User: A lone tryptophan stands out in this largely helical, acid-rich site on an isochorismatase hydrolase from Alphaproteobacteria.

The target: MSLETGLLRGDLRGGCMHLCIDMQNLFGPASPWHVPWIEAILPNIVDICSQRSEETIFTRFIPPRSPDAALGAWRGYYRKWETLTLNRIDPSFIDLVDPLGDFSPPAVVLDKTVYSPWTEGFLQRYLHKRRVHTLIVSGAETDLCVLATLLGAVDRGYRVIIVHDAVCSVFDQTHDAIISLCHQRFSEQLELVCTDELIDSWR

The starting minibinder: MSLEEKLEKLIEEIKKEYEERLPEDYGLISKKSLENYFERQKRYYLKAYEKGKVSEEEALEFLERNVKMILNLIVRSGEER

Here is the predicted structure of the unmutated complex.
Amino acid sequence: MSLETGLLRGDLRGGCMHLCIDMQNLFGPASPWHVPWIEAILPNIVDICSQRSEETIFTRFIPPRSPDAALGAWRGYYRKWETLTLNRIDPSFIDLVDPLGDFSPPAVVLDKTVYSPWTEGFLQRYLHKRRVHTLIVSGAETDLCVLATLLGAVDRGYRVIIVHDAVCSVFDQTHDAIISLCHQRFSEQLELVCTDELIDSWR
Amino acid sequence: MSLEEKLEKLIEEIKKEYEERLPEDYGLISKKSLENYFERQKRYYLKAYEKGKVSEEEALEFLERNVKMILNLIVRSGEER
Repeated sequence: MSLETGLLRGDLRGGCMHLCIDMQNLFGPASPWHVPWIEAILPNIVDICSQRSEETIFTRFIPPRSPDAALGAWRGYYRKWETLTLNRIDPSFIDLVDPLGDFSPPAVVLDKTVYSPWTEGFLQRYLHKRRVHTLIVSGAETDLCVLATLLGAVDRGYRVIIVHDAVCSVFDQTHDAIISLCHQRFSEQLELVCTDELIDSWR
Repeated sequence: MSLEEKLEKLIEEIKKEYEERLPEDYGLISKKSLENYFERQKRYYLKAYEKGKVSEEEALEFLERNVKMILNLIVRSGEER
């Protein structure tokens, strides 16, 4: 941890968008995919959204209807996880965890069927039309959908801020590894902040 | 005692429990940011209780879990450095 943290490239002003990744009941306490840290980071995300709901996009991961409806290798994955397909889950699992749904509107909800929110192209077109150049990332899981979001953002040339006390994973070791990777390998492209630093610096 | 006072007392009790285990350098989380995190946790569960979303017992249980989770992260981070 020899590199600096914080908003190294200055305060946040116009052209910023908060991407809150997959904060859904699907990863809550009633689910086999429960990420216990979801509850721990939720107050941080609520604080961000309460101040920046107009600059917030929530993504939702949407499982296929059944294993047979999944693409390629996803079919084997959903045969293992058949009870978490749309035909089998409680419909409320897709919803954002309370109270995050209360921020939409004005926050936008973007559904996706894979880890990366970039794959289907809508996100990049949406951000481009609004002249967004800086992305602030929160949500779950650090080592899956969050990671995919970060890498896609870096590839597209965005200034990327990871709110490291507002991302989480069910696996501490891989979470820590991804945060370390961001800090050490992407030190010129990713900035690591705590929630309070973000809120204090977003004008 | 009010719920707010109970939550404050619980945070202080947990902080004392961890006192000898915390490294001098918390890594990515500053001491100021950690105190702000505790305050945010308290305010969040007070509001959830006032809105009828959680019971008093649930607020205390959830806050304790969350505070311990972040303190454990700091301890683990110090051991890895």

How are its variants judged?

Model: Each is compared with the baseline, the best binder so far. All structures and binding outcomes here are computed predictions, not measurements.

User: Binder Ser77 has no steady target contact. True or false: mutating serine 77 to arginine changes binding very little.

Model: False; predicted binding improves greatly. From the binder's third helix, Arg77 forms a salt bridge with target Asp176, apparently supplying reach and charge that serine lacks. This variant becomes the baseline.

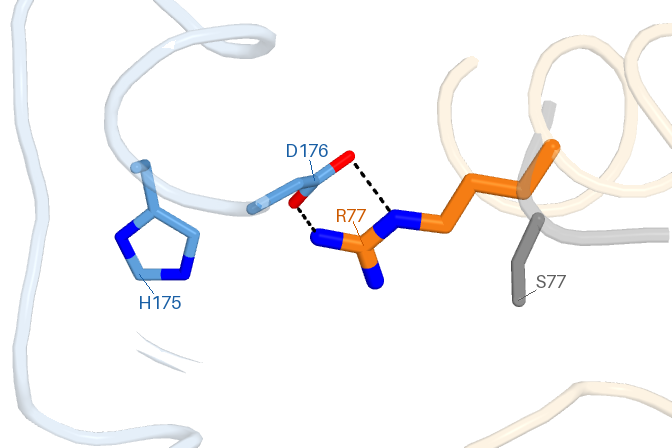
Serine 77 to arginine near target His175 and Asp176, with the old side chain gray, the new one orange and target residues blue. The close-ups each come from a single predicted structure, whose polar contacts are dashed; the text counts only contacts that most of the models share.

User: With that bridge to Asp176 in place, what's arginine 77 to glutamate likely to do?

Model: Likely diminish binding sharply. Glu77 puts a negative charge beside target Asp176, probably turning attraction into repulsion. Arg77 stays.

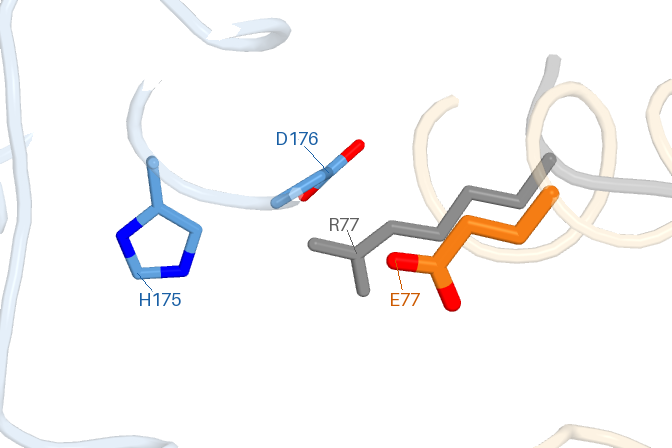
Arginine 77 to glutamate, with target His175 and Asp176.

User: In the binder's second helix, Ser33 hydrogen-bonds to target Asp196, while Tyr44 rests against target Leu42, Pro43, Val46 and Pro99. Give me a call on serine 33 to arginine plus tyrosine 44 to phenylalanine: keep, cut, or indifferent?

Model: Cut; predicted binding worsens greatly. Arg33 meets target Cys194 and pairs with Glu197, while Phe44 retains tyrosine's neighbours. Losing the Asp196 bond or the tyrosine hydroxyl could matter, but neither mutation can be blamed alone.

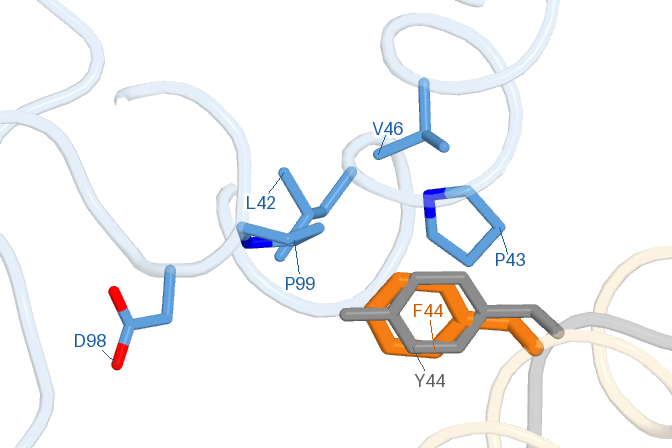
Tyrosine 44 to phenylalanine among target Leu42, Pro43, Val46, Asp98 and Pro99.

User: How does serine 33 to glutamine fare, replacing that same partner of Asp196?

Model: About equally, by prediction. Gln33 gives up the hydrogen bond and leans on target Cys194, perhaps an even trade. The baseline keeps serine.

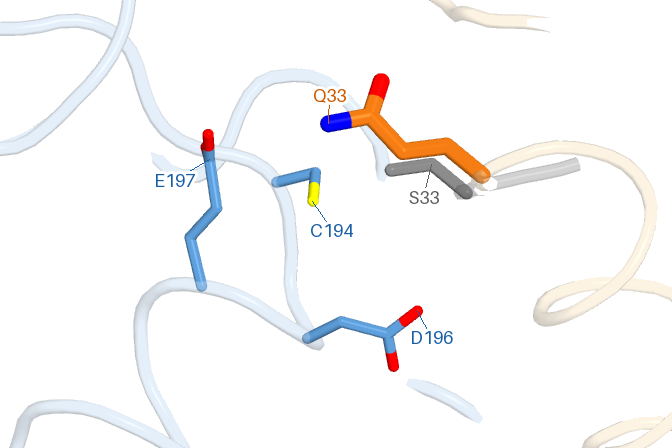
Serine 33 to glutamine beside target Cys194, Asp196 and Glu197.

User: Gly27, in a binder loop, has no steady target contact, and binder Arg65 lies against target Glu39. True or false: glycine 27 to leucine plus arginine 65 to methionine changes little.

Model: False; modelled binding deteriorates badly, so both are dropped. Leu27 only grazes target Met1, and Met65 hardly reaches Glu39. Lost loop flexibility, lost positive charge, or both may be responsible.

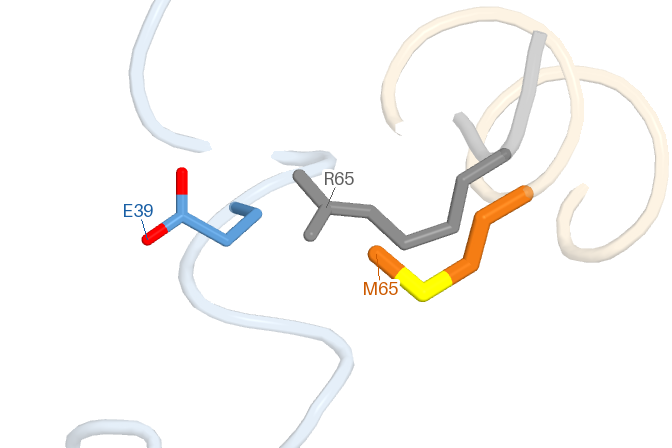
Arginine 65 to methionine beside target Glu39.

User: Binder Ile70 just brushes the target's tryptophan, Trp37. What's isoleucine 70 to alanine likely to do?

Model: Likely nothing. Ala70 also brushes the ring, suggesting that extra bulk contributes little here. Ile70 stays.

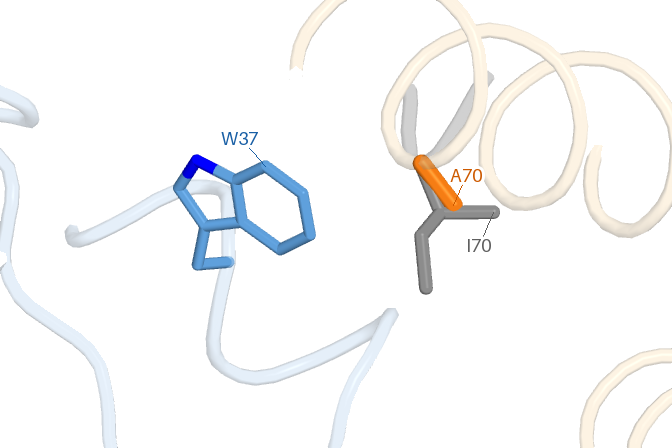
Isoleucine 70 to alanine beside target Trp37.

User: Binder Asn66 sits against target Ala40. Keep, cut, or indifferent on asparagine 66 to phenylalanine?

Model: Cut; computed binding is far worse. Phe66 contacts target Pro43, the binder shifts, and its Asn36 loses a hydrogen bond to target Asp196. The ring seems too bulky for the original fit.

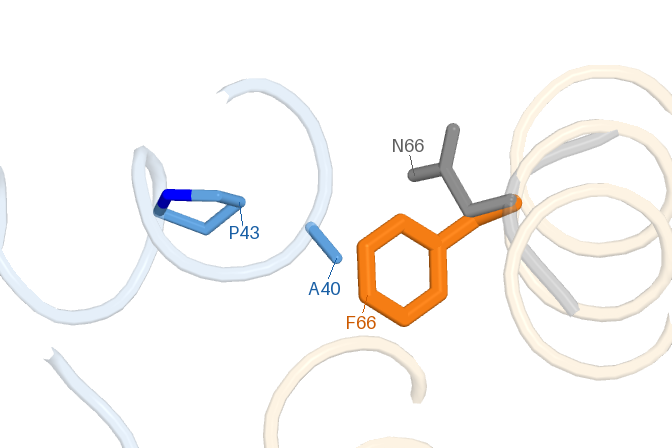
Asparagine 66 to phenylalanine near target Ala40 and Pro43, with the old binder laid onto the new pose.

User: Binder Tyr44 covers the hydrophobic patch around target Pro43, and Arg77 pairs with target Asp176. How does tyrosine 44 to leucine plus arginine 77 to histidine fare?

Model: Far worse in the prediction, which finds no reliable placement for the binder. Leucine may cover the patch poorly, and the shorter, mostly neutral histidine may forfeit the salt bridge, but their effects can't be separated. Neither is kept.

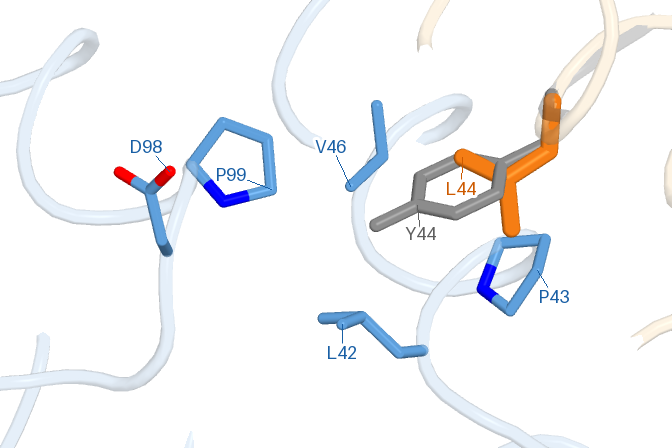
Tyrosine 44 to leucine near target Leu42, Pro43, Val46, Asp98 and Pro99, with the variant laid onto the earlier pose.

User: True or false: arginine 65 to asparagine, at the contact with target Glu39, changes binding very little.

Model: False; predicted binding deteriorates. Asn65 makes no lasting target contact, so arginine's length and charge probably suit this acidic neighbour better. Arg65 stays.

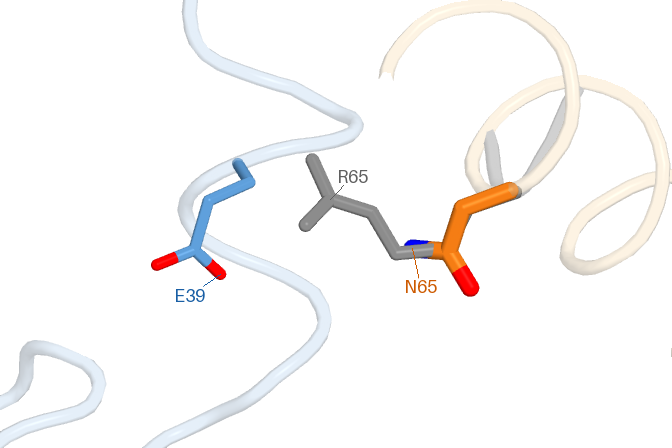
Arginine 65 to asparagine beside target Glu39.

User: Binder Tyr45 only skims target Glu39. What's tyrosine 45 to aspartate likely to do?

Model: Likely diminish binding greatly, so tyrosine stays. Asp45 has no steady target partner, and the contacts don't explain so large a loss. An added negative charge near Glu39 is one possible cause.

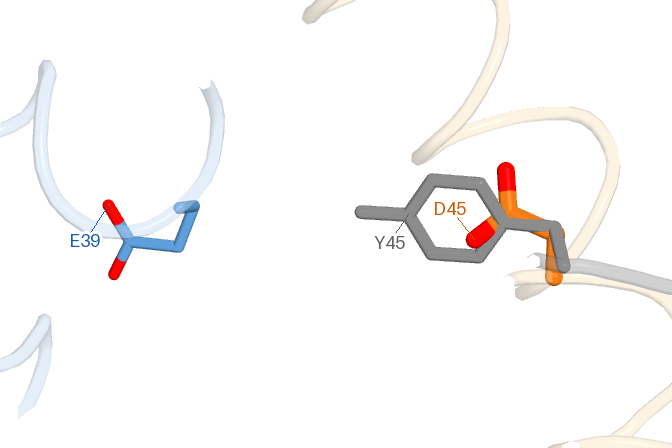
Tyrosine 45 to aspartate near target Glu39.

User: What's your call on glycine 27 to asparagine, at the loop position without a steady contact?

Model: Cut; modelled binding worsens. Asn27 lightly touches target Met1, Ser2 and Leu3, while binder Leu28 loses its packing against target His164. Both variants replacing this glycine suffer, so the loop may need its backbone freedom.

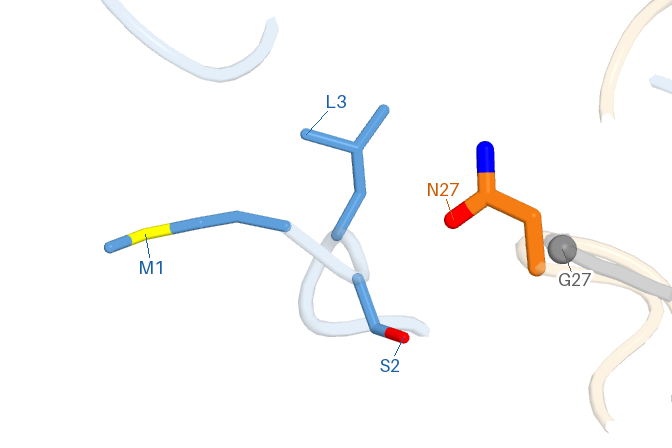
Glycine 27 to asparagine near target Met1, Ser2 and Leu3.

User: In the baseline, Leu28 nestles against target Leu3 and His164. How does leucine 28 to serine fare?

Model: It is predicted to fare far worse, with no dependable bound arrangement from which to read contacts. Leucine stays, plausibly as a hydrophobic anchor that small, polar serine cannot replace.

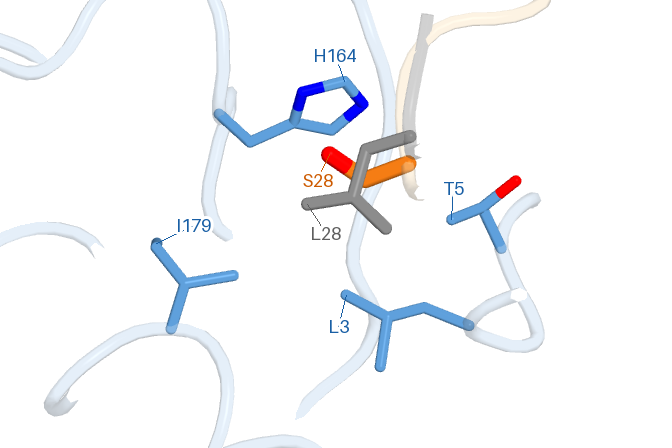
Leucine 28 to serine, with target Leu3, Thr5, His164 and Ile179.

User: Binder Ser33 bonds to target Asp196, and binder Tyr37 hydrogen-bonds to the backbone of target Ala40 while touching Asn44. True or false: serine 33 to asparagine plus tyrosine 37 to asparagine changes little.

Model: False; predicted binding improves, and both enter the baseline. Asn33 keeps the Asp196 bond and adds contact with target Cys194, while Asn37 only grazes target Asn44 and Asp165. Elsewhere, binder Gln41 gains contact with target Pro43, and binder Arg76 a salt bridge to Asp176. The helices may settle more snugly, though the credit belongs to the pair.

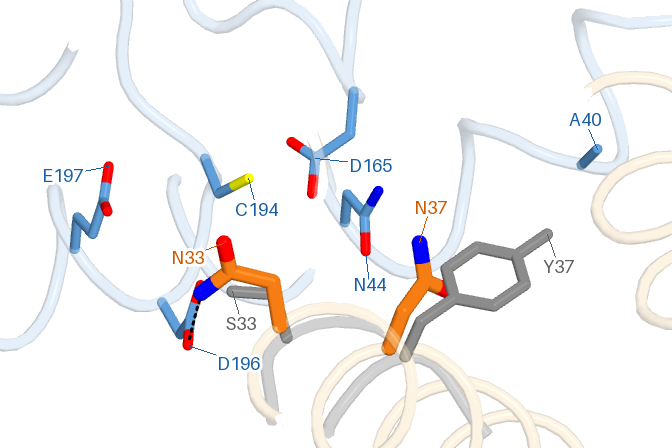
Serine 33 to asparagine and tyrosine 37 to asparagine, with target Ala40, Asn44, Asp165, Cys194, Asp196 and Glu197.

User: Binder Arg76 now bridges target Asp172 and Asp176. What's arginine 76 to asparagine likely to do?

Model: Likely weaken binding severely. Asn76 holds neither aspartate, presumably because it is short and uncharged. Arg76 stays.

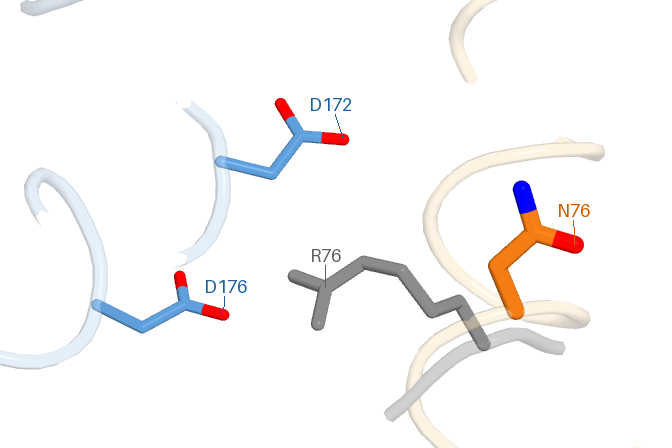
Arginine 76 to asparagine near target Asp172 and Asp176.

User: Binder Arg65 still rests on target Glu39. Keep, cut, or indifferent on arginine 65 to isoleucine?

Model: Cut; computed binding worsens. Ile65 loses that contact. Together with the asparagine and methionine variants, this suggests a preference for a long, positive side chain.

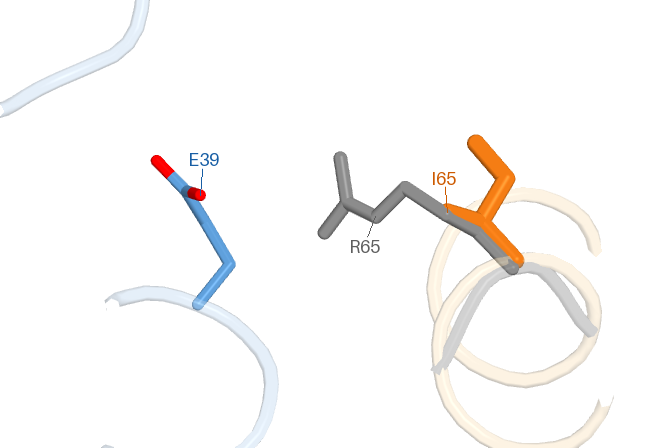
Arginine 65 to isoleucine beside target Glu39.

User: Binder Leu73 presses against target Trp37 and Asp172. How does leucine 73 to alanine fare?

Model: It is predicted to fare better and is carried forward. Ala73 still touches Trp37 but no longer Asp172. A smaller side chain may relieve crowding beside an aspartate that binder Arg76 engages.

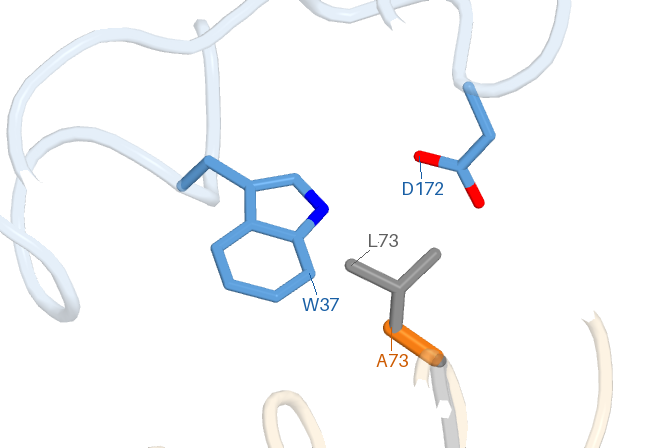
Leucine 73 to alanine near target Trp37 and Asp172.

User: Which design comes out best overall?

Model: The one combining serine 77 to arginine, serine 33 to asparagine, tyrosine 37 to asparagine and leucine 73 to alanine. Its interface is confidently modelled, and its predicted binding is far better than the starting design's.

Its sequence: MSLEEKLEKLIEEIKKEYEERLPEDYGLISKKNLENNFERQKRYYLKAYEKGKVSEEEALEFLERNVKMILNAIVRRGEER

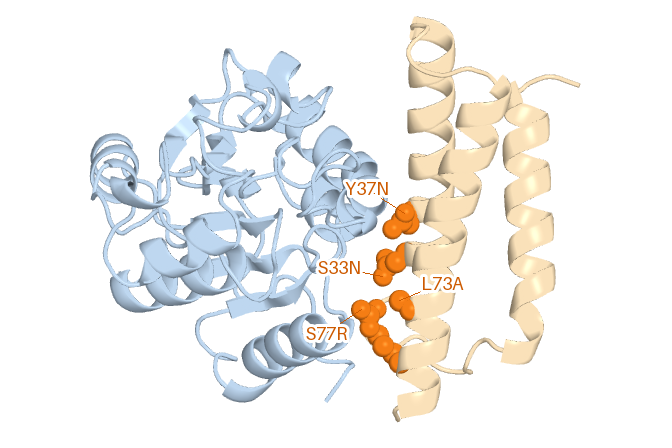
The final complex, with the target pale blue, the binder pale orange and side chains that differ from the start as orange spheres.

User: What does this target want from a binder?

Model: The predictions favor long, positive side chains facing its acids: binder Arg76 and Arg77 at the target's Asp172 and Asp176 patch, and Arg65 beside target Glu39. In the final model, binder Arg40, Arg43 and Lys53 also form salt bridges, though no variant tests them.

They also favor hydrophobic anchors, with binder Leu28 against target His164 and Tyr44 over the patch around target Pro43, although Tyr44 is never mutated alone. Against target Trp37, alanine suffices at binder position 70 and beats leucine at 73. Asparagines at binder positions 33 and 37 help as a pair, and Gly27 and Tyr45 are worth retaining.

On the binder, the predictions argue against acids at 45 or 77, a bulky ring at 66, a small polar residue at 28, and neutral replacements for the arginines at 65 and 76.